# Side Chains at the Interface of a Minibinder and an AB Hydrolase-1 Domain Protein

The target was a bacterial AB hydrolase-1 domain-containing protein.

Target sequence: MMAEINGINLFYQIIGKGEPILLIHGNGQNHRSLKRMIDDLSTNHQVIAVDSRAHGKSEAGNTPLDFEVMALDMLSLLDYLKIDKYKVIGYSDGGIVALVMGKMQPARQIASVVIGTNYHVNQIRFLPDLFCRVAYGAAFLLAPFSRFFERMKRQLALTIYHPHMSEADLQKISAPLLAVVGEYDLISSKDTKKMVHSVQHGEMVIVRNGLHYLPRQKPKQLLQLIHSFFSNLSAEIHK

Starting minibinder: GPYILKVLDDKTGKITTFNKSDDDEDDDEEDFRKIGLTEPDDNDPEVQKALIKSLLYVFFGDILDDN

A model of the two together, with the target as the first chain:
Amino acid sequence: MMAEINGINLFYQIIGKGEPILLIHGNGQNHRSLKRMIDDLSTNHQVIAVDSRAHGKSEAGNTPLDFEVMALDMLSLLDYLKIDKYKVIGYSDGGIVALVMGKMQPARQIASVVIGTNYHVNQIRFLPDLFCRVAYGAAFLLAPFSRFFERMKRQLALTIYHPHMSEADLQKISAPLLAVVGEYDLISSKDTKKMVHSVQHGEMVIVRNGLHYLPRQKPKQLLQLIHSFFSNLSAEIHK
Amino acid sequence: GPYILKVLDDKTGKITTFNKSDDDEDDDEEDFRKIGLTEPDDNDPEVQKALIKSLLYVFFGDILDDN
Repeated sequence: MMAEINGINLFYQIIGKGEPILLIHGNGQNHRSLKRMIDDLSTNHQVIAVDSRAHGKSEAGNTPLDFEVMALDMLSLLDYLKIDKYKVIGYSDGGIVALVMGKMQPARQIASVVIGTNYHVNQIRFLPDLFCRVAYGAAFLLAPFSRFFERMKRQLALTIYHPHMSEADLQKISAPLLAVVGEYDLISSKDTKKMVHSVQHGEMVIVRNGLHYLPRQKPKQLLQLIHSFFSNLSAEIHK
Repeated sequence: GPYILKVLDDKTGKITTFNKSDDDEDDDEEDFRKIGLTEPDDNDPEVQKALIKSLLYVFFGDILDDN
């Protein structure tokens, strides 16, 4: 399905019925990268799986990517769908979008789950950061000759130059937050700890032997963590 | 502020839970030591191998799985 959002056509899918979950993929990916989560969560939720600006079937527009523009895209999509309150699950860069959404309009988030997510560009470990910068340089040189490399250049620029959220920005997030990080993730557990310490209602899970690609590496364990987190929210409502 | 810290053992499914206050940062190293969890060293070749594997799956995972 396509919707005209903030001057571009944005691709999304809606699967299932119930309380809405916005599901946001990582950098360079699309909604299909989270297929296992879509299939599981749609059994008892309305899952809205989105291709972010400049990803998958969604248009890129003409301006540089930043997470504030992408967060506004998601909030505008929810408005288009007449969804006021939502749960969000964001993988990697998709988690950054979820954090910015929660900062911008905190009252709308019921809960958020972020997976392998940084909130500041300086939190990426040295080797992954170097890899992204080298890949960006190559994509930059090839971009004039290929739309594929032009798109890759824009996506990698997002990772290299963004985000720059402060702890004061994170303090605006009022919804319960679950941050999942792998033991061997692209970010440290110390930086994830700073995130959950800064939000109003933080919880974090370190997954032993977890790498950055947890949705593919450990899909069952990740879904169990998500379901447990959401169940505890429902239990608090029924008290 | 206060937060909940959990560690999931990926082999057993066991979750160890630590309820953290604002003042508990010094206790993390002892808590992690009790369950054999240490912060990965960026200079460790096995850590570097894991980071490279993550990047390859992030960028090329669709190709690697479609075989």

No laboratory measurements were used here: the structures and the effects on binding are all computational predictions.

## The loop after the strand, and the loop between the helices

The first variant was D10N. In the starting design, binder Asp10 sat in the loop after the strand, where it packed on target Arg208, Asn209 and Lys218, hydrogen-bonded to Asn209 and formed a salt bridge with Lys218. The replacement was disfavored by the calculation, so the running best kept Asp10. Asn10 still packed on Lys218 and made a hydrogen bond to the backbone of Arg208, but the salt bridge was gone. Asparagine is nearly the same size as aspartate but carries no charge, which probably matters beside a lysine.

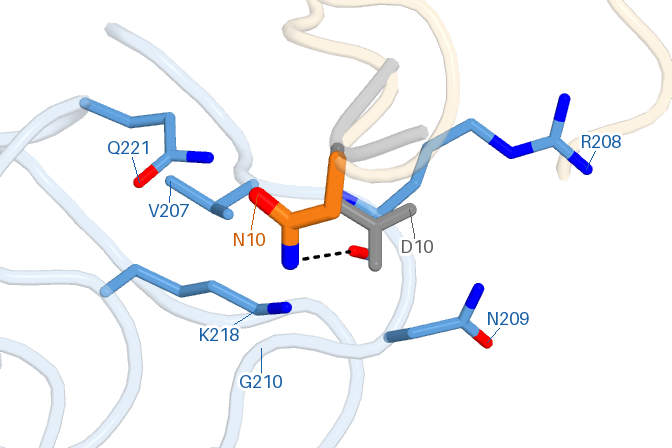
Close-up of D10N, with the old side chain in gray, the new one in orange and target residues in blue, including Arg208, Asn209 and Lys218. Dashes in these pictures mark polar contacts in a single prediction; the text counts only contacts that most of the models share.

The next variant, L37S, changed the loop between the binder's two helices. Leu37 had packed on target Glu183 and Ile206. Predicted binding was weaker with serine, and Leu37 stayed. Ser37 made only marginal contact with Glu183 and Arg208, and the neighboring Gly36 lost its backbone hydrogen bond to Arg208. Small, polar serine likely left the hydrophobic Ile206 poorly covered.

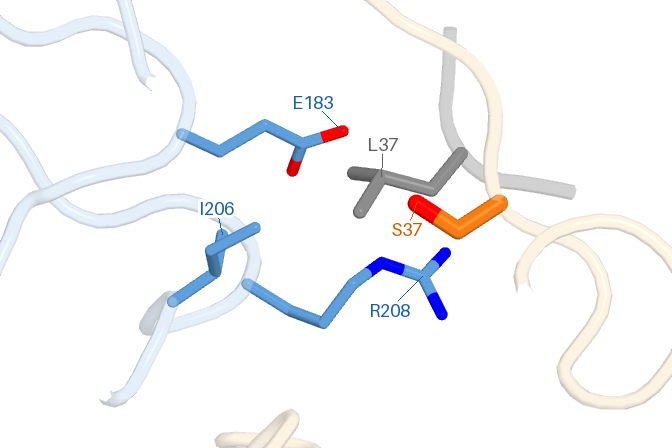
Close-up of L37S near target Glu183, Ile206 and Arg208.

## Strand, helices and the acidic loop

Three replacements came together in I4E/D28N/F59L. On the strand, Ile4 shared backbone hydrogen bonds with target Gly202 and Met204 and packed on Glu203. On the first helix, Asp28 packed on Lys193 and formed a salt bridge with it. On the second, Phe59 packed on Phe131 and Leu156. The variant was inferior by the score, and all three original residues were retained. Glu4 placed a negative charge close to target Glu203, Asn28 kept its packing but not its salt bridge, and Leu59 reached only Phe131. Like charges repel, so Glu4 may have contributed, but the shared result cannot be assigned to any one replacement.

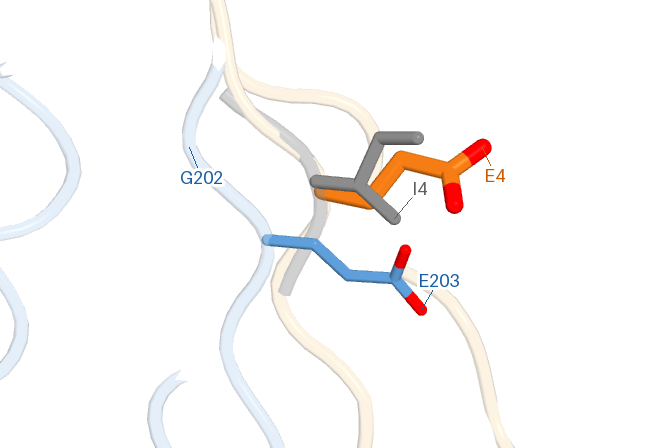
Close-up of I4E beside target Gly202 and Glu203.

E39A was a single replacement in the loop between the helices. Glu39 had formed a salt bridge with target Arg125 and a hydrogen bond to Ser189. The calculation disfavored alanine, and Glu39 remained in the running best. Ala39 had no steady contact with the target. Its short, uncharged side chain could replace neither interaction, which is the likely reason for the loss.

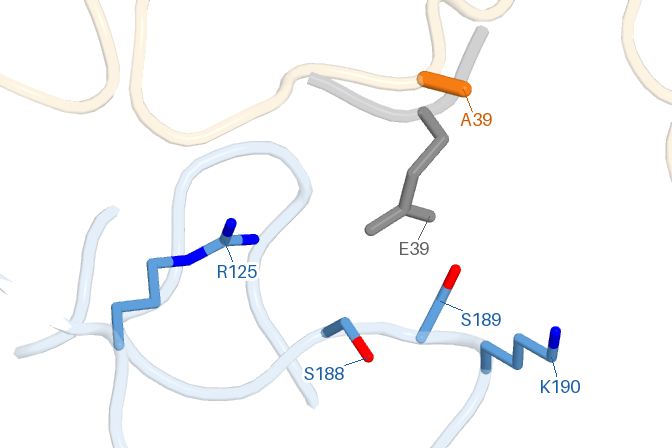
Close-up of E39A around target Arg125, Ser188, Ser189 and Lys190.

## The N-terminus and the second helix

G1S/D42E/F59Y combined three changes. Gly1 had paired through its backbone with target His197, Asp42 had formed a salt bridge with Arg125, and Phe59 had packed on Phe131 and Leu156. This variant was superior by the score, and all three replacements were carried forward into a new running best. Ser1 kept the backbone pairing and added a side-chain hydrogen bond to the backbone of Val199. Glu42 kept the salt bridge, packed on Arg125 and added a hydrogen bond to the backbone of Phe126. Tyr59 moved to a different patch, with a hydrogen bond to Asn27 and packing on Gly28. The added polar contacts may have helped, though the gain belongs to the set and no single member can claim it.

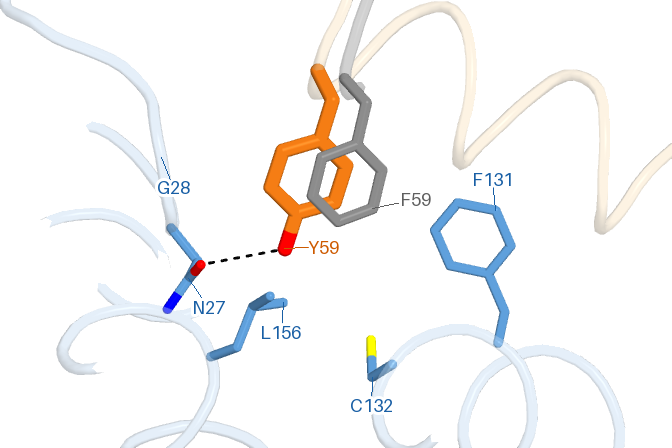
Close-up of F59Y near target Asn27, Gly28, Phe131 and Leu156.

S54E followed on the second helix, where Ser54 packed on target His212 and hydrogen-bonded to its backbone. Predicted binding was weaker, so Ser54 stayed. Glu54 packed on Leu211 and hydrogen-bonded to the backbone of Tyr213 instead. Elsewhere some packing was gained, on Phe131 and Tyr213, while Glu42 lost its hydrogen bond to the Phe126 backbone and Ala50 its packing on Leu211. These mixed changes do not explain the result clearly; the larger, charged side chain may simply have suited the site less well.

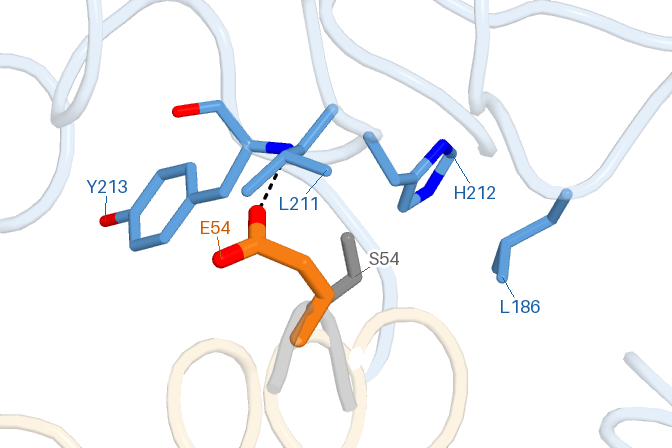
Close-up of S54E with target Leu186, Leu211, His212 and Tyr213.

## The end of the strand

P2H/D9E/D10W changed both ends of the strand region. Pro2 had only brushed target Gly202, and Asp9 had only brushed Arg208, whereas Asp10 held its salt bridge with Lys218 and its hydrogen bond to Asn209. The variant was strongly disfavored by the calculation, and none of its replacements was kept. Glu9 gained a salt bridge with Arg208, and Trp10 packed on Asn209, Gly210, Gln217 and Lys218. However, Asp10's salt bridge was lost, His2 had no steady contact, and Ser1 lost its hydrogen bonds to His197 and Val199. Broad aromatic packing apparently did not make up for these losses, although the three effects cannot be separated.

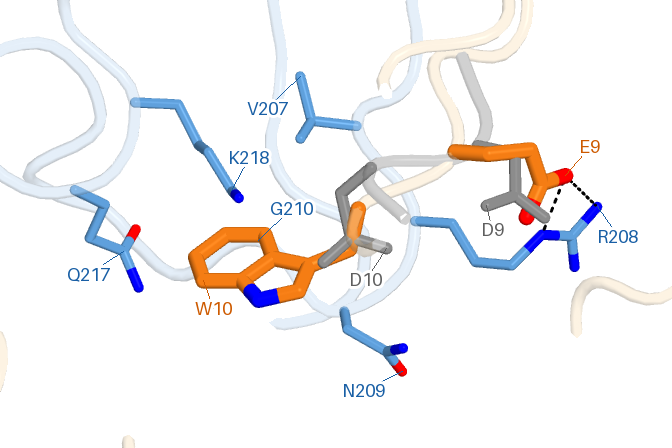
Close-up of D9E and D10W near target Arg208, Asn209, Gln217 and Lys218.

D9S tested position 9 alone, where Asp9 lay at the margin of target Arg208. It was inferior by the score, and the aspartate remained. Ser9 touched Arg208 just as lightly, but Val7 lost its packing on Ile206 and Asp10 its packing on Lys218. The effect may therefore have come through these neighbors, since the residue's own contact hardly changed.

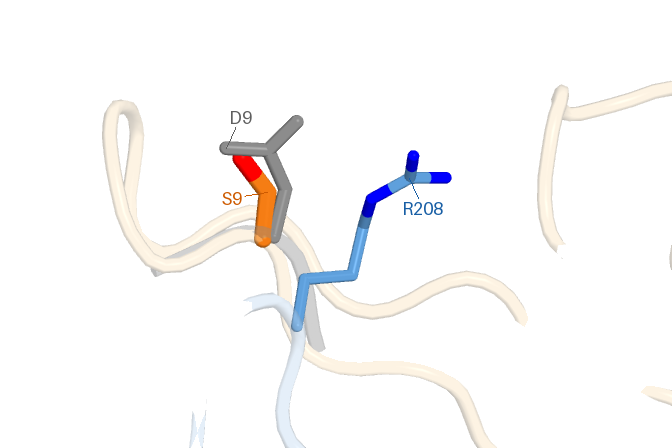
Close-up of D9S beside target Arg208.

## Hydrophobic and aromatic positions

In Y57F, the replaced residue was a second-helix tyrosine that packed on target Tyr213. The score was essentially unchanged, and Tyr57 was kept. Phe57 packed on the same tyrosine. Both side chains have an aromatic ring, so the hydroxyl group seems to have mattered little here.

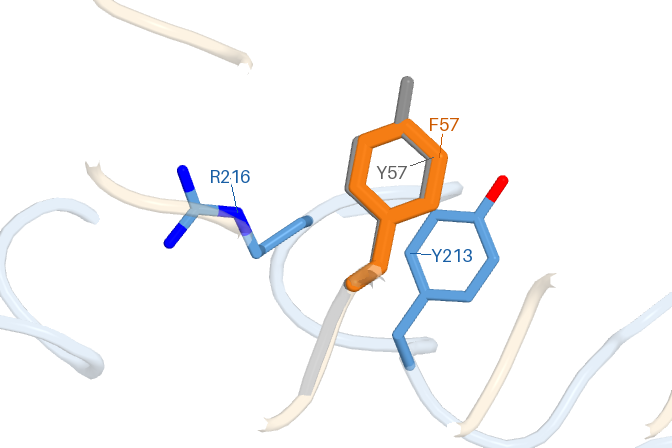
Close-up of Y57F with target Tyr213 and Arg216.

L8I returned to the strand. Leu8 shared backbone hydrogen bonds with target Ile206 and Arg208, while its side chain packed on Val207, Gln221 and Leu225. Isoleucine was disfavored by the calculation, so Leu8 stayed. The backbone bonds survived, but Ile8 packed on Val205 and Val207 and no longer on Gln221 or Leu225. The two residues are equally hydrophobic in broad terms, so the difference probably lay in side-chain shape.

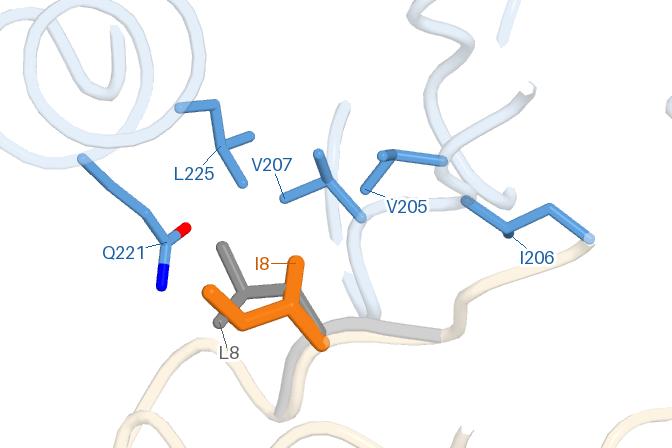
Close-up of L8I among target Val205, Val207, Gln221 and Leu225.

L8Y placed an aromatic residue at the same position, against the same Leu8 contacts. By the score, the two were about level, and leucine was retained. Tyr8 preserved the backbone bonds and the packing on Val207, Gln221 and Leu225, while Tyr3 lost its packing on Lys193. A large, partly hydrophobic side chain could evidently cover the same surface in the model.

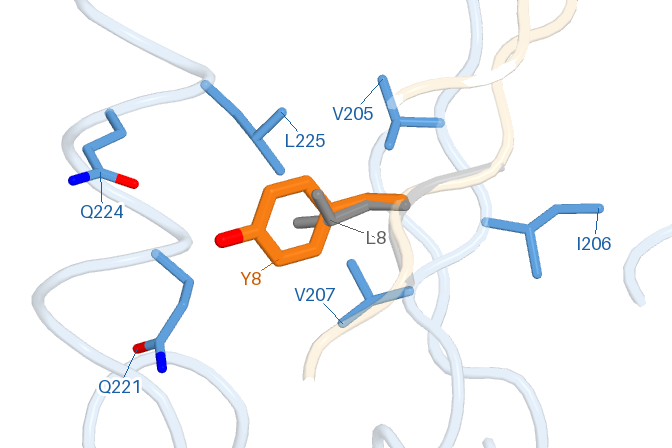
Close-up of L8Y among target Val207, Gln221, Gln224 and Leu225.

F32Y changed the first helix, where Phe32 packed on target Ile206. The calculation found little difference, and Phe32 was kept. Tyr32 still packed on Ile206, although Val7 no longer did. The shared aromatic ring probably accounts for the similar result.

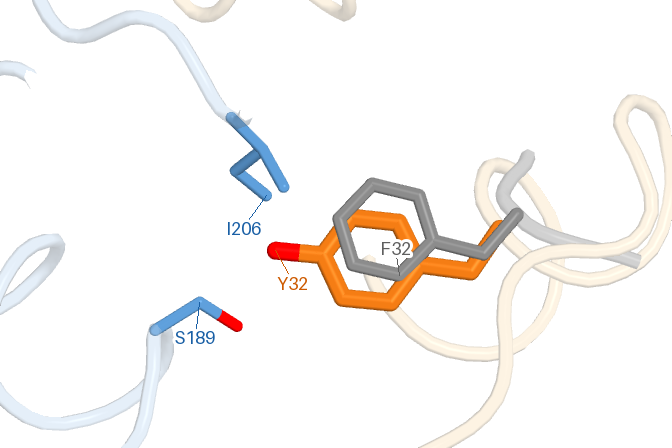
Close-up of F32Y near target Ser189 and Ile206.

L55R put a charged residue on the second helix in place of a leucine that packed on target Pro128 and Phe131. Predicted binding was about the same, and the running best did not change. Arg55 packed on Phe131 and Leu186, and small gains and losses among its neighbors accompanied the swap. Arginine's long carbon chain can cover hydrophobic surface, which may be why the charge was tolerated.

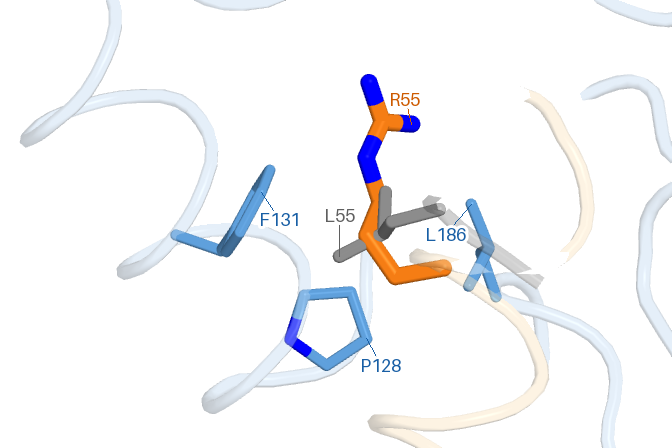
Close-up of L55R with target Pro128, Phe131 and Leu186.

## The N-terminal end and the loops again

S1K/V7Y/E42D touched three sites. Ser1 hydrogen-bonded to target His197 and Val199, Val7 packed on Ile206 and Arg208, and Glu42 packed on Arg125, formed a salt bridge with it and hydrogen-bonded to the Phe126 backbone. The combination was inferior by the score and was not carried forward. Lys1 kept a backbone bond to His197 and packed on Gln200, and Tyr7 matched the contacts of Val7. Asp42 kept only the salt bridge, perhaps because aspartate is shorter than glutamate. Backbone hydrogen bonds from Asp22, Ile35 and Gly36 also disappeared, so no single cause can be named.

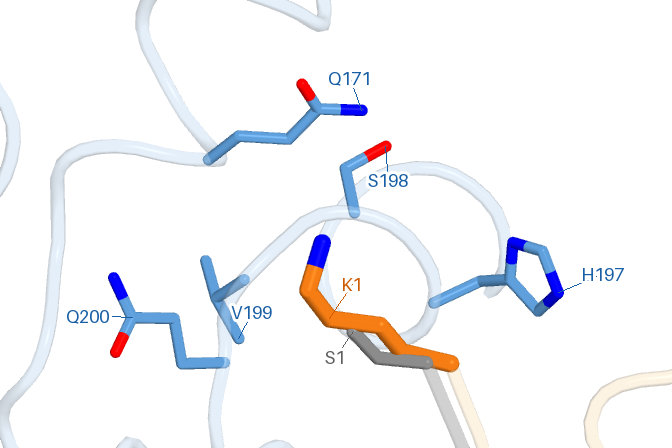
Close-up of S1K near target His197, Ser198, Val199 and Gln200.

P2I replaced a proline that merely brushed target Gly202. Predicted binding was weaker, and Pro2 stayed. Ile2 had no steady contact, Ser1 lost its hydrogen bonds to His197 and Val199, and Tyr3 lost its packing on Gly202. The cost was probably indirect, arising from the disturbed neighbors.

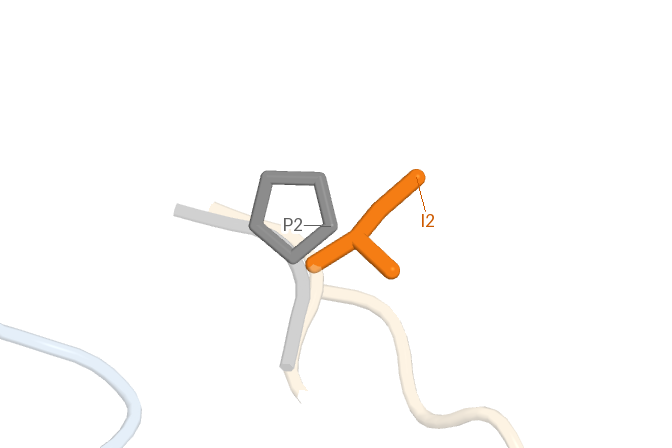
Close-up of P2I, where no target residue is close enough to be drawn.

L37Y revisited the loop between the helices, where Leu37 packed on target Glu183, Ile206 and Arg208. It was favored by the calculation, and Tyr37 entered the new running best. Tyr37 packed on Glu183 and Ile206. Nearby, Tyr3 gained a hydrogen bond to Lys193 and Asp26 a salt bridge with it, although Asp22 and Ile35 lost backbone hydrogen bonds. The large aromatic side chain probably maintained cover over Ile206, and the new contacts to Lys193 may have added to the benefit.

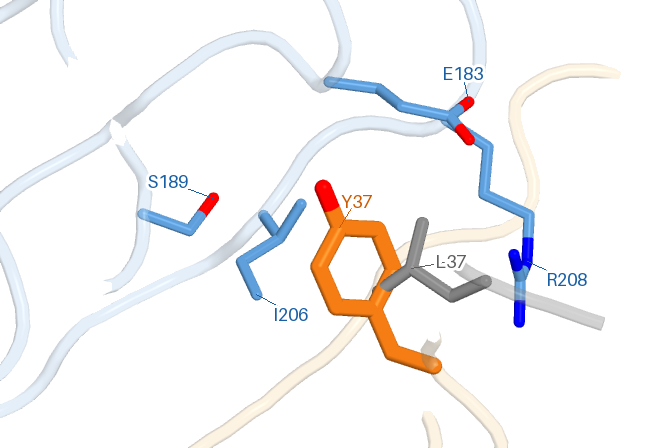
Close-up of L37Y with target Glu183, Ser189, Ile206 and Arg208.

S1N/D9N/D62E made three conservative changes. Ser1 hydrogen-bonded to the backbone of target Val199 and packed on Gln200, Asp9 lightly touched Arg208, and Asp62 formed a salt bridge with Arg216. The score barely distinguished the variant from the running best, which was left as it was. Asn1 hydrogen-bonded to the backbones of Ser198 and Val199, Asn9 made the same light contact, and Glu62 kept the salt bridge while adding packing. Similar polar and charged roles were preserved at positions 1 and 62, which fits the small net effect.

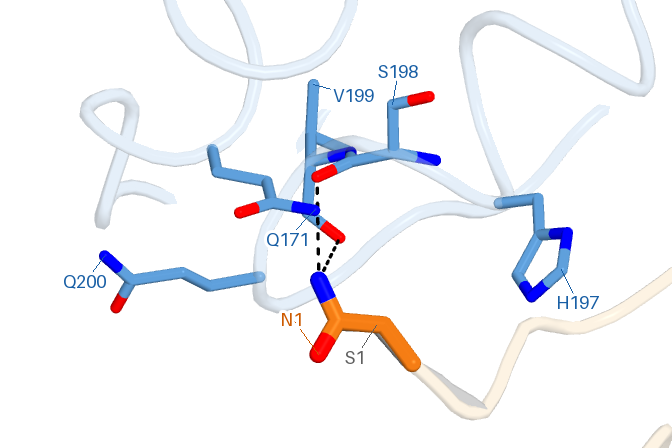
Close-up of S1N near target His197, Ser198, Val199 and Gln200.

The overall best was therefore the L37Y variant, which also carried G1S, D42E and F59Y. Its predicted binding was much stronger than that of the starting design.

Final design: SPYILKVLDDKTGKITTFNKSDDDEDDDEEDFRKIGYTEPDENDPEVQKALIKSLLYVYFGDILDDN

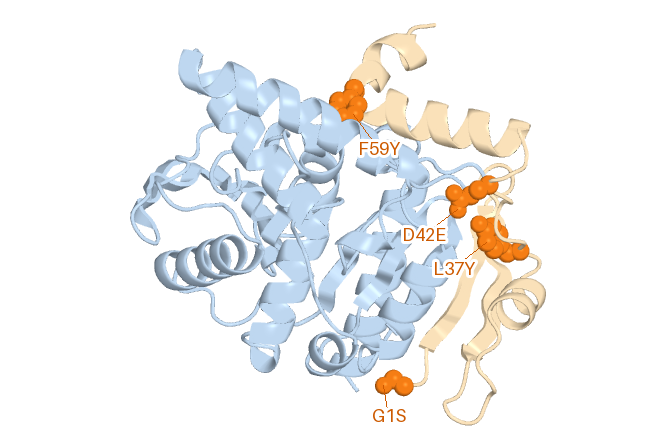
The whole final complex, with the target in pale blue, the binder in pale orange and the side chains that differ from the start as orange spheres.

## What this target wants from a binder

The predictions favor a strand whose backbone pairs with target residues 202 to 208. At position 8, the side chain should reach Gln221 and Leu225: leucine and tyrosine did so, and isoleucine did not. Position 10 favors aspartate facing Lys218, since asparagine scored worse alone and tryptophan did so in a combination.

Between the helices, position 37 favors a large side chain over Ile206, with tyrosine ahead of leucine and serine behind both. Glutamate at 39 is favored over alanine near Arg125 and Ser189. Acids also suit positions 42 and 62, facing Arg125 and Arg216, though changes there were tested only in combinations.

On the helices, positions 32 and 57 accept either phenylalanine or tyrosine, and position 55 tolerates leucine or arginine. Serine is favored over glutamate at 54. Near the N-terminus, proline at 2 is worth keeping, and serine at 1 can hydrogen-bond to the target backbone.

The predictions advise against giving up charge at position 10, shrinking position 37 or disturbing the N-terminal contacts. An acid at position 4, near Glu203, also looks risky, but that case was never isolated. Position 9 remains uncertain: serine alone scored worse, while asparagine was neutral in company.